Our target was a bacterial ribbon-helix-helix domain-containing protein: MCEIYSGAEPELFELKTRSIRIDGVVTSVRLEAIFWQIIEEIAEDAELSVAVFLTRIYREVLARQGEVANFASLLRVACTTHLNQGQRLVLKPKMVVNAKSS

We started from this antibody Fv, numbered sequentially along each chain: VH: EVQLVQSGAEVKKPGSSVKVSCKASGGTFNDYSYSWVRQAPGQGLEWMGVIVPDFGETDYAQKFQGRVTITADESTSTAYMELSSLRSEDTAVYYCARIRSSNASGALEYWGQGTLVTVSS VL: NFMLTQPHSVSESPGKTVTISCTRSSGRIDSRRVQWYQQRPGSAPTTVIYRASKRPSGVPDRFSGSIDSSSNSASLTISGLKTEDEADYYCQSGELVSYYLVFGGGTKLTVL

Backbone model:
């Protein structure tokens, strides 16, 4: 059994729900703690709060697609894409995270 | 520029409460989280708790659970820490500090000037 | 929870290099969650290192930080010591899934 995959700290699996308010609409996001940690890292690198980071991504998806069907799934993909940048894989993610706004 | 300006020094009797304020300027208040850290005379830094206004969340060190309440008022850009049932051991300088951008690291980037609370008979 | 252990004091001469250790008692030290603060007498702390090795704007590059996973510790290194570096230094870390923060006991740096 590969301990890298089966021996992860139990705290990483704890589900945590956070709510963001965008233009008076509350959206709840439920993710495993490891994804929240990665999201906080992405936001910190962009010098944003998590709430501002999530709001920008939410608005981008809404503008591009007209709706946000599964925000949690999109965020998990963004986390995986972020981690892939730290490896020698050939794919570079699109800039889902905007490092600054003017 | 970012500034955290705390309320003035207080002298309190044992058994009473103190409420220290921390007015933040620079940036949007609710975009940041605020921790409270105290330092007894000649002692080290001791974390008390945090408020995360953007998610409506607080967390407290177990030592202070039940005695500390941390709140925030977005309309005045002010965080508060209230410590009840004061004892002489609570004599300390109380600092507020703003967490850097997100709370990924828990890095405290800006610190208030400190508020001396003296608890004496 | 865990504790962070620092030496009580260290001293070194101007121009030399000093290293201050910070050892985590339980659980794995996490470079994303290690900070270092400098506190001069009578002043509020200031941040000199965040996320184990990053410097805030305005902090001289003679301040550096590192992690040693084998000893479960972080280190603050100050090269080219100046008398103005004489201060108390605190490491700080937190838990992965909470806002809970832990400070080390502090290290008094004397520059002789």
């Amino acid at each position: 059994m590969c301990e890298i995959y089966s021996g992860a700290e139990p705290e990483l699996f704890e589900l945590k729900t956070r709510s963001i308010r965008i233009d008076g609409v509350v959206t709840s996001v439920r993710l495993e703690a490891i994804f929240w940690q990665i999201i906080e890292e992405i936001a910190e690198d962009a010098e944003l709060s998590v709430a501002v980071f999530l709001t920008r991504i939410y608005r981008e998806v809404l503008a591009r697609q007209g709706e946000v069907a599964n925000f949690a799934s999109l965020l998990r993909v963004a986390c995986t894409t972020h981690l892939n940048q730290g490896q020698r894989l050939v794919l570079k993610p699109k800039m889902v995270v905007n490092a600054k706004s003017s | 520029e970012v500034q955290l300006v705390q309320s003035g020094a207080e002298v309190k009797k044992p058994g009473s409460s103190v409420k220290v304020s921390c007015k933040a300027s620079g940036g949007t208040f609710n975009d940041y989280s605020y921790s409270w850290v105290r330092q007894a005379p000649g002692q080290g830094l001791e974390w008390m708790g945090v408020i995360v206004p953007d998610f409506g969340e607080t967390d407290y060190a177990q030592k202070f659970q039940g005695r500390v309440t941390i709140t925030a008022d977005e309309s005045t850009s002010t965080a508060y820490m209230e410590l009840s049932s004061l004892r002489s051991e609570d004599t300390a300088v109380y600092y507020c500090a703003r967490i850097r951008s997100s709370n990924a690291s828990g890095a405290l980037e800006y610190w208030g000037q400190g508020t001396l609370v003296t608890v004496s008979s | 929870n865990f504790m962070l252990t620092q030496p009580h004091s260290v001293s070194e001469s101007p121009g030399k290099t000093v290293t201050i250790s910070c050892t985590r008692s339980s659980g794995r030290i996490d470079s994303r969650r290690v900070q270092w603060y400098q506190q001069r007498p009578g002043s509020a702390p200031t941040t000199v290192i965040y996320r184990a090795s990053k410097r805030p704007s305005g902090v001289p590059d003679r301040f550096s930080g590192s992690i040693d996973s084998s000893s479960n510790s972080a280190s603050l290194t100050i090269s080219g010591l100046k008398t103005e570096d004489e201060a108390d230094y605190y490491c700080q870390s937190g838990e992965l899934v909470s806002y809970y923060l832990v400070f080390g006991g502090g290290t008094k740096l004397t520059v002789l």

The site centred on an acidic target helix carrying E40, E41, E44 and D45, followed by a loop from E47 to S49, with R18 on a nearby strand. Antibody residues are marked heavy-chain or light-chain; all others are the target's. Every structure and outcome here was computed, with binding judged from modelled interfaces rather than measured.

## Mutant 1

Heavy-chain S102E and S105Y came with light-chain L96P. The serines had hydrogen-bonded to the E40 backbone and to E44, respectively, and the leucine had rested on Q37. Predicted binding was far weaker. No reliable pose emerged, perhaps because glutamate faced an acidic helix and tyrosine needed more room.

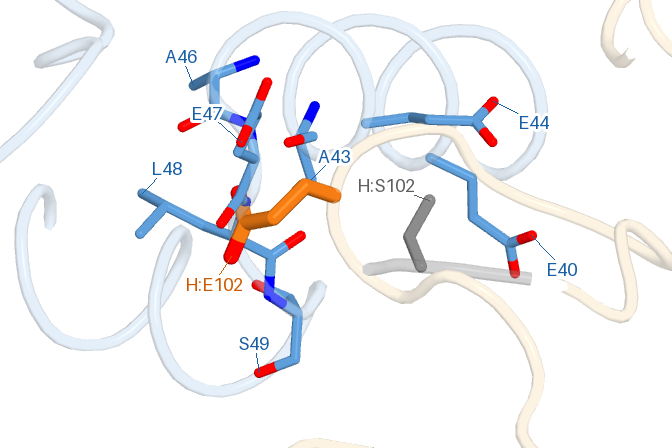
Heavy-chain S102E overlaid near E40 and E44, with the old side chain gray, the new one orange and target residues blue. Each close-up shows one of several predicted models, with close polar atoms joined by dashes; the description keeps to bonds found in a majority of the models.

## Mutant 2

Heavy-chain N103K replaced an asparagine that grazed E40. It was expected to hurt. The antibody's placement became uncertain, suggesting that positive charge alone was not enough, even beside an acid.

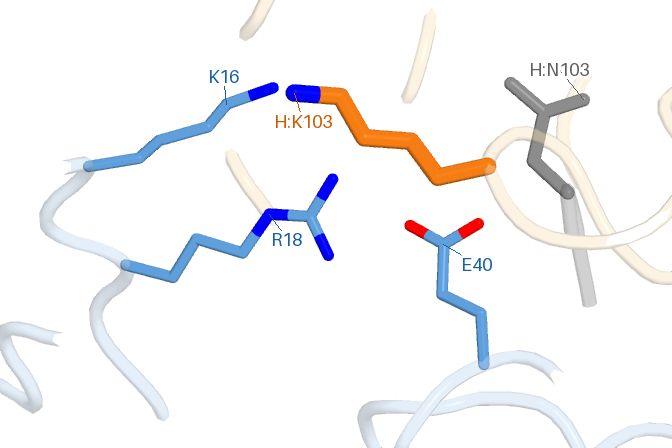
Heavy-chain N103K overlaid near K16, R18 and E40.

## Mutant 3

Light-chain R51L changed an arginine that lay against E44 and formed a salt bridge with D45. The mutant was far inferior by the score and had no dependable pose. Leucine cannot pair with a carboxylate, which probably cost an anchor.

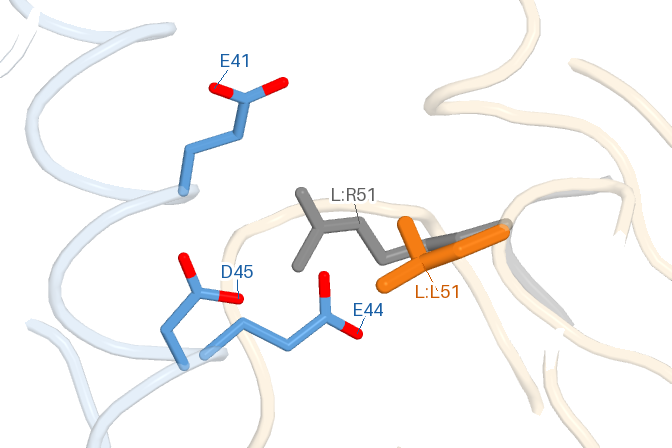
Light-chain R51L overlaid near E44 and D45.

## Mutant 4

Heavy-chain D31N, I99S and N103R joined light-chain L96P. The aspartate had contacted V52, the isoleucine nothing consistently, the asparagine E40 faintly, and the leucine Q37. Together they were expected to hurt badly. With the complex unresolved, no single mutation could be blamed.

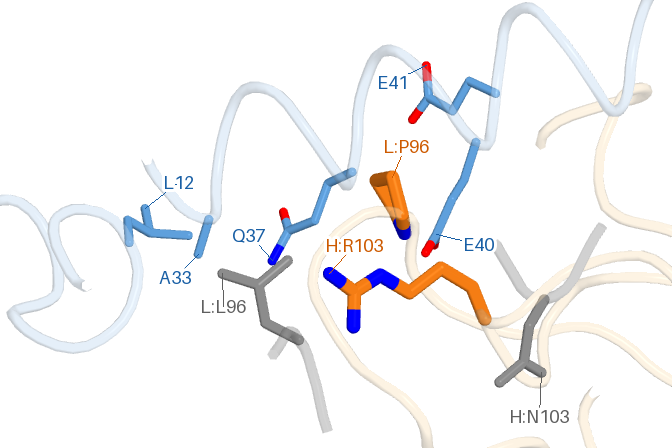
Heavy-chain N103R and light-chain L96P, with target Q37 and E40.

## Mutant 5

Heavy-chain A104N enlarged an alanine nestled among E40, E41 and E44, its backbone hydrogen-bonded to E40. This mutant was predicted to bind far more weakly. It could not be placed reliably, possibly because asparagine was too large for the space.

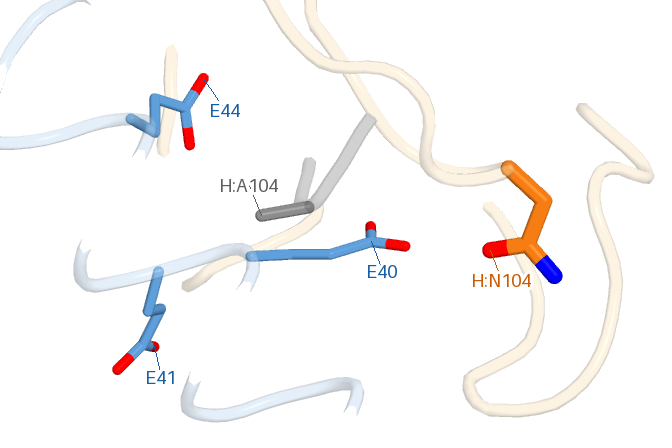
Heavy-chain A104N overlaid near E40, E41 and E44.

## Mutant 6

Heavy-chain S101L, A104R and S105H accompanied light-chain V97N. The first serine had touched E47 and L48, the alanine the acidic helix, the second serine E44, and the valine E11. By the score, the combination was inferior. Its pose was uncertain, and the bulkier heavy-chain loop may have fitted poorly.

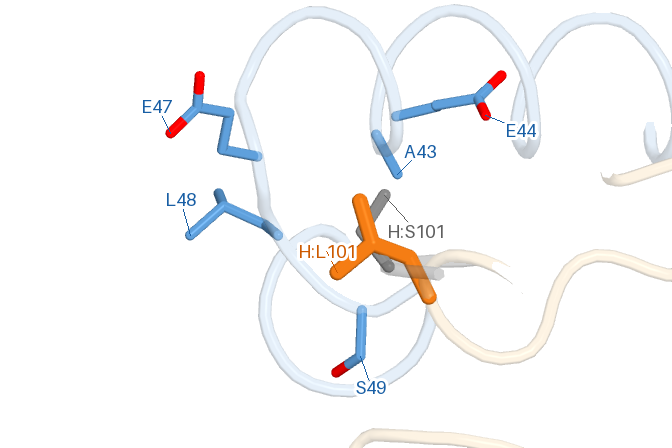
Heavy-chain S101L, with target E47 and L48.

## Mutant 7

Heavy-chain S101K was combined with light-chain Y50R and R51K. The serine had met E47 and L48, the framework tyrosine had no lasting contact, and the arginine had paired with D45. Weaker binding was predicted. No clear arrangement emerged, again suggesting that extra positive charge could not substitute for fit.

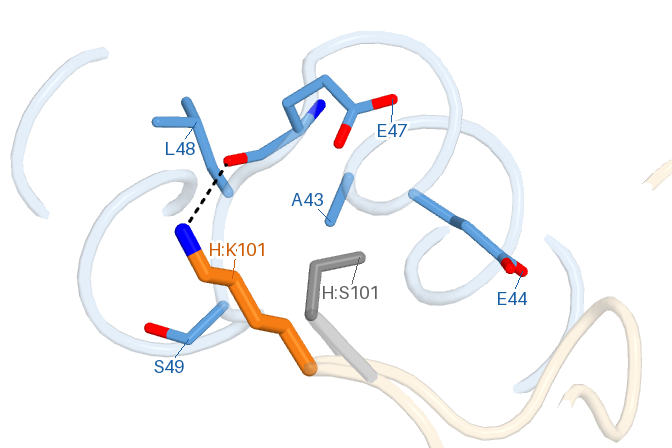
Heavy-chain S101K, with target E47 and L48.

## Mutant 8

Heavy-chain N103Y came with light-chain L96I and Y99Q. The original residues had, respectively, brushed E40, leaned on Q37 and hydrogen-bonded to R18. The set was expected to hurt greatly. Losing the bond to R18 may have contributed, but there was no trustworthy pose to check.

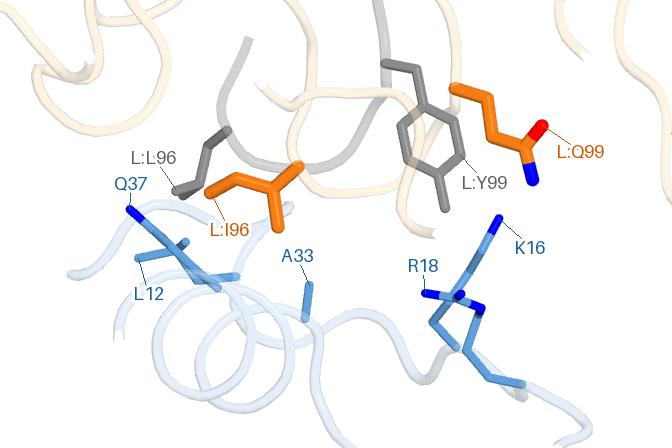
Light-chain L96I and Y99Q, with target R18 and Q37.

## Mutant 9

Heavy-chain A104P altered the alanine whose backbone bonded to E40. Predicted binding fell sharply, leaving the pose undefined. Proline lacks an amide hydrogen and constrains the backbone, so it plausibly disrupted both that bond and the loop's close fit.

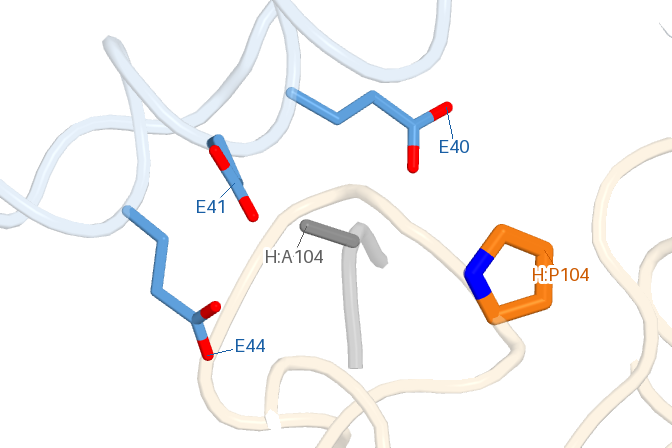
Heavy-chain A104P overlaid near E40, E41 and E44.

## Mutant 10

Light-chain Y99R replaced the tyrosine hydrogen-bonded to R18. The result was inferior by the score, with no convincing placement. Repulsion between the two arginines was a likely cause.

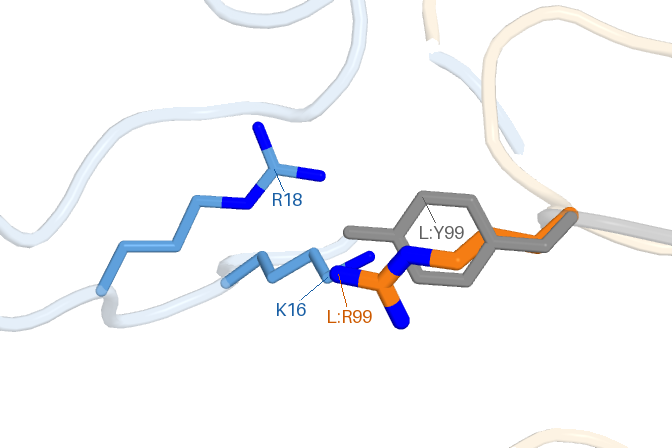
Light-chain Y99R overlaid near K16 and R18.

## Mutant 11

Light-chain R33E reversed the charge of a residue that only skimmed Q37. It was predicted to bind much more weakly, without a settled pose. That faint contact could not explain the loss, but repulsion from the acidic helix might.

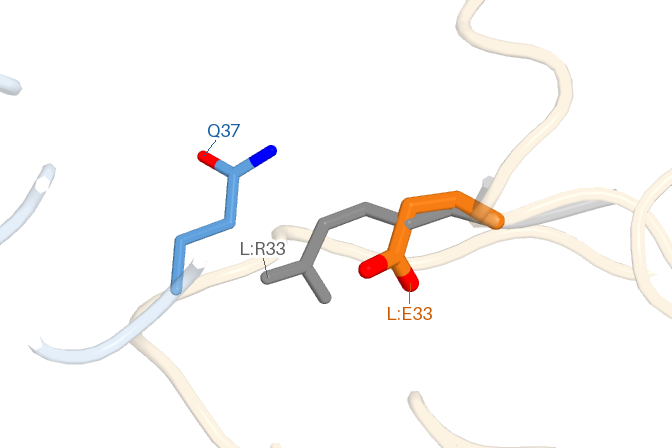
Light-chain R33E overlaid near Q37.

## Mutant 12

Light-chain V97Q put a polar amide in place of a valine lying against E11. Predicted binding was essentially unchanged, so the start remained the best design so far. The glutamine just reached Q37. Elsewhere, new hydrogen bonds to E44 and E47 may have offset lost contacts with A51 and R18.

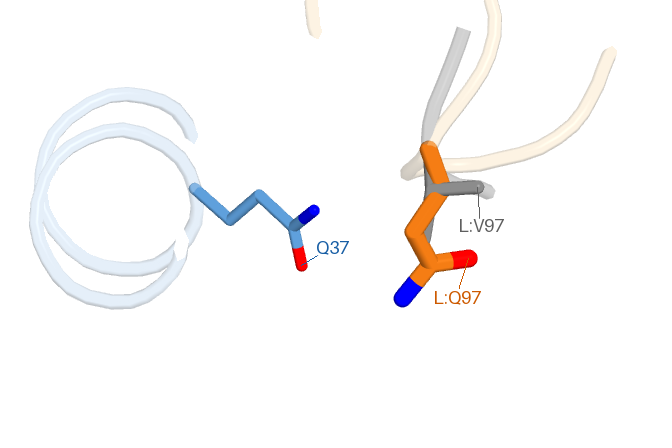
Light-chain V97Q, with target Q37.

## Mutant 13

Heavy-chain T58I and E109N joined light-chain L96P. Of the old residues, only the leucine had steadily touched the target, at Q37. This mutant was predicted to bind far more tightly and became the best design so far.

Proline kept the Q37 contact, while the other two positions stayed off the target. Heavy-chain D31 now met S49, and heavy-chain R100 hydrogen-bonded to the E47 backbone. Meanwhile, heavy-chain S101 released E47 and L48, and heavy-chain S102 lost its bond to E40. Removing a negative charge may have suited the acidic site, and proline may have stiffened its loop. No mutation was tested alone, however, and the same proline had appeared in two much poorer combinations.

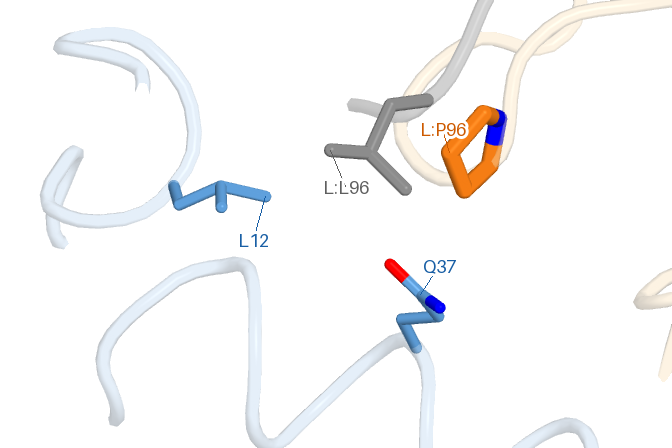
Light-chain L96P, with target L12 and Q37.

## Mutant 14

On this new background, heavy-chain R100L replaced the arginine that bonded to the E47 backbone and lay along E47, L48 and S49. The mutation was expected to hurt. The pose shifted, leucine settled against E44 and E47, and heavy-chain E57 lost a salt bridge with R18. The arginine had probably helped orient this version of the antibody.

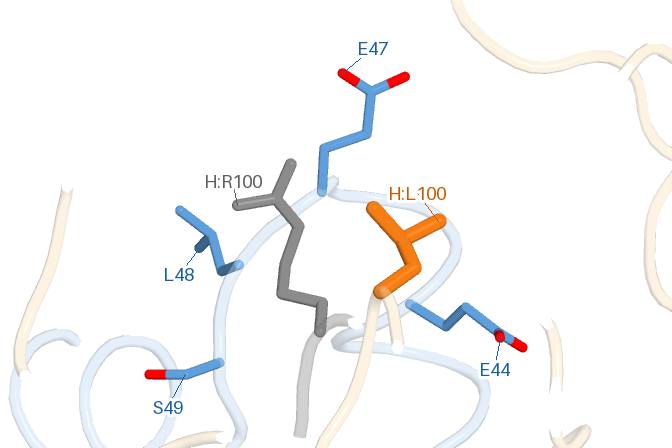
Heavy-chain R100L, with target E44, E47, L48 and S49.

## Mutant 15

Heavy-chain D54V, R100L and A107L came with light-chain Y100K. The aspartate had brushed S49 and A51, the arginine had held the target loop, and the others had no stable contacts. Superior by the score, this became the best design so far.

Here heavy-chain L100 covered E47, L48 and S49, and heavy-chain S101 gained a hydrogen bond to the V50 backbone, although light-chain P96 slipped from Q37. The valine only grazed S19 and A51, and the remaining two still made no steady contact. Since heavy-chain R100L alone had been unfavorable, its companions apparently accommodated or outweighed it, perhaps by reshaping the loop or restoring net charge.

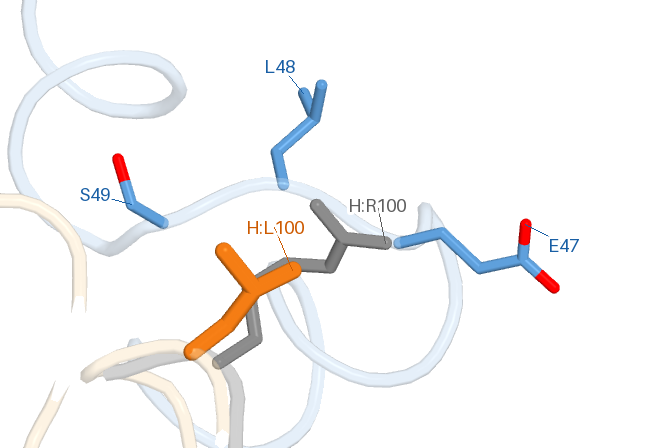
Heavy-chain R100L, with target E47, L48 and S49.

## Mutant 16

Heavy-chain I99S changed an isoleucine with no persistent target contact. Tighter binding was predicted, making this the best design so far. Serine made no steady contact either, so the contacts did not explain the gain. An effect on loop shape was possible, though any such benefit had not rescued mutant 4.

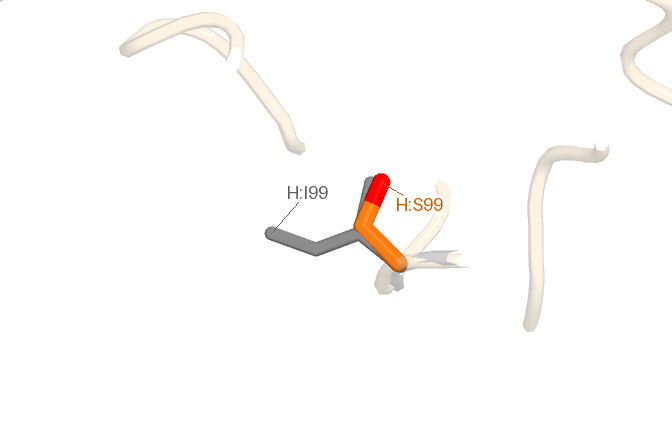
Heavy-chain I99S, with no target residue close enough to draw.

## Mutant 17

Heavy-chain V54D, I58T and L100R and light-chain P96L restored four starting residues. The valine had skimmed S19 and A51, the isoleucine had no regular partner, the leucine had covered the target loop, and the proline was by then back against Q37. The reversions were expected to hurt substantially.

The antibody shifted. Arginine formed a salt bridge with E47 and the restored leucine met E11 and L12, but heavy-chain F55 left I20 and V50, and heavy-chain D31 lost its hydrogen bond to S49. The new contacts seemingly could not repay those losses.

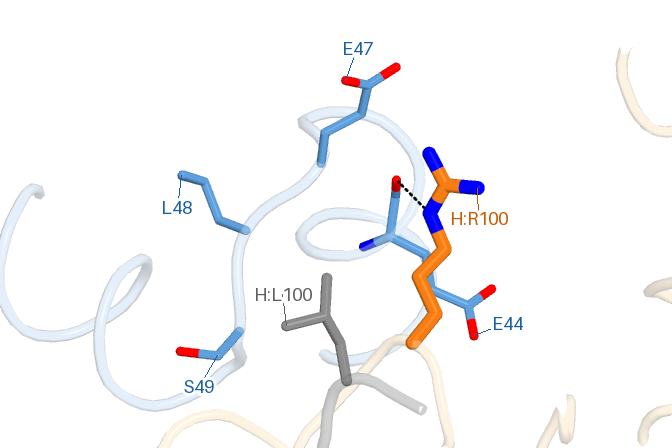
Heavy-chain L100R, with target E44, E47, L48 and S49.

## Mutant 18

Heavy-chain S102H replaced a serine tucked against A43, E44 and S49 and hydrogen-bonded to the L48 backbone. By the score, it was far inferior. Histidine made only a backbone hydrogen bond to E40, and the displaced antibody lost the packing of heavy-chain F55 on I20 and V50, along with the salt bridge to R18. The ring was probably too bulky for the serine's niche.

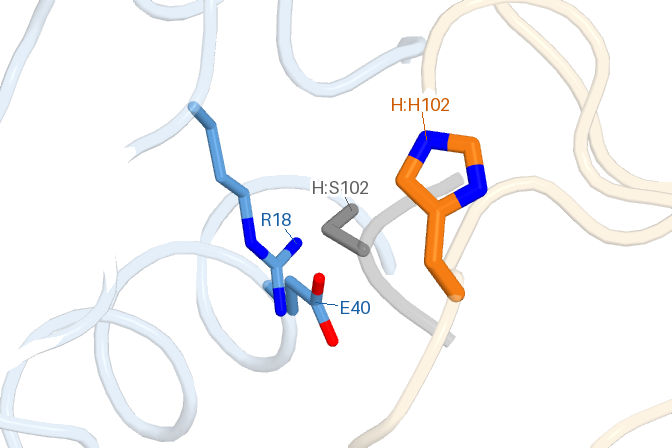
Heavy-chain S102H, with target R18 and E40.

## What the predictions favored

The overall best was mutant 16: VH: EVQLVQSGAEVKKPGSSVKVSCKASGGTFNDYSYSWVRQAPGQGLEWMGVIVPVFGEIDYAQKFQGRVTITADESTSTAYMELSSLRSEDTAVYYCARSLSSNASGLLNYWGQGTLVTVSS VL: NFMLTQPHSVSESPGKTVTISCTRSSGRIDSRRVQWYQQRPGSAPTTVIYRASKRPSGVPDRFSGSIDSSSNSASLTISGLKTEDEADYYCQSGEPVSYKLVFGGGTKLTVL

It carried heavy-chain D54V, T58I, I99S, R100L, A107L and E109N, plus light-chain L96P and Y100K. Its interface was confidently modelled, and it was predicted to bind far more tightly than the start.

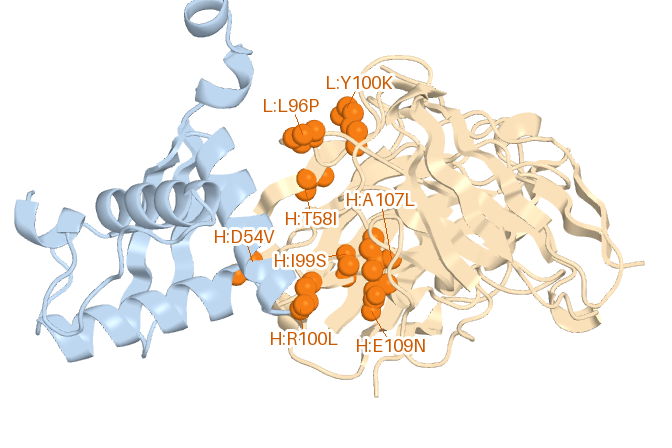
The final complex, with the target pale blue, the binder pale orange and side chains that differ from the start as orange spheres.

Against the acidic helix and adjoining loop, the predictions favored small residues: heavy-chain S101 and S102 bonding to target backbone, heavy-chain A104 fitting against E40 and E41, and heavy-chain S105 bonding to E44. Light-chain R32, R33 and R51 supplied positive partners for E41, E44 and D45.

Around that core, the models favored aromatic heavy-chain F55 against R18, I20 and V50, with heavy-chain E57 and light-chain Y99 as polar partners for R18. Heavy-chain D31 bonded to S49, and nonpolar light-chain P96 and V97 covered Q37. Heavy-chain L100 suited the target loop, but only alongside other mutations.

The predictions argued against bulk at heavy-chain 102, asparagine or proline at heavy-chain 104, removing light-chain R33 or R51, and placing arginine opposite R18. They favored a close fit with specifically paired charges over simply adding positive residues.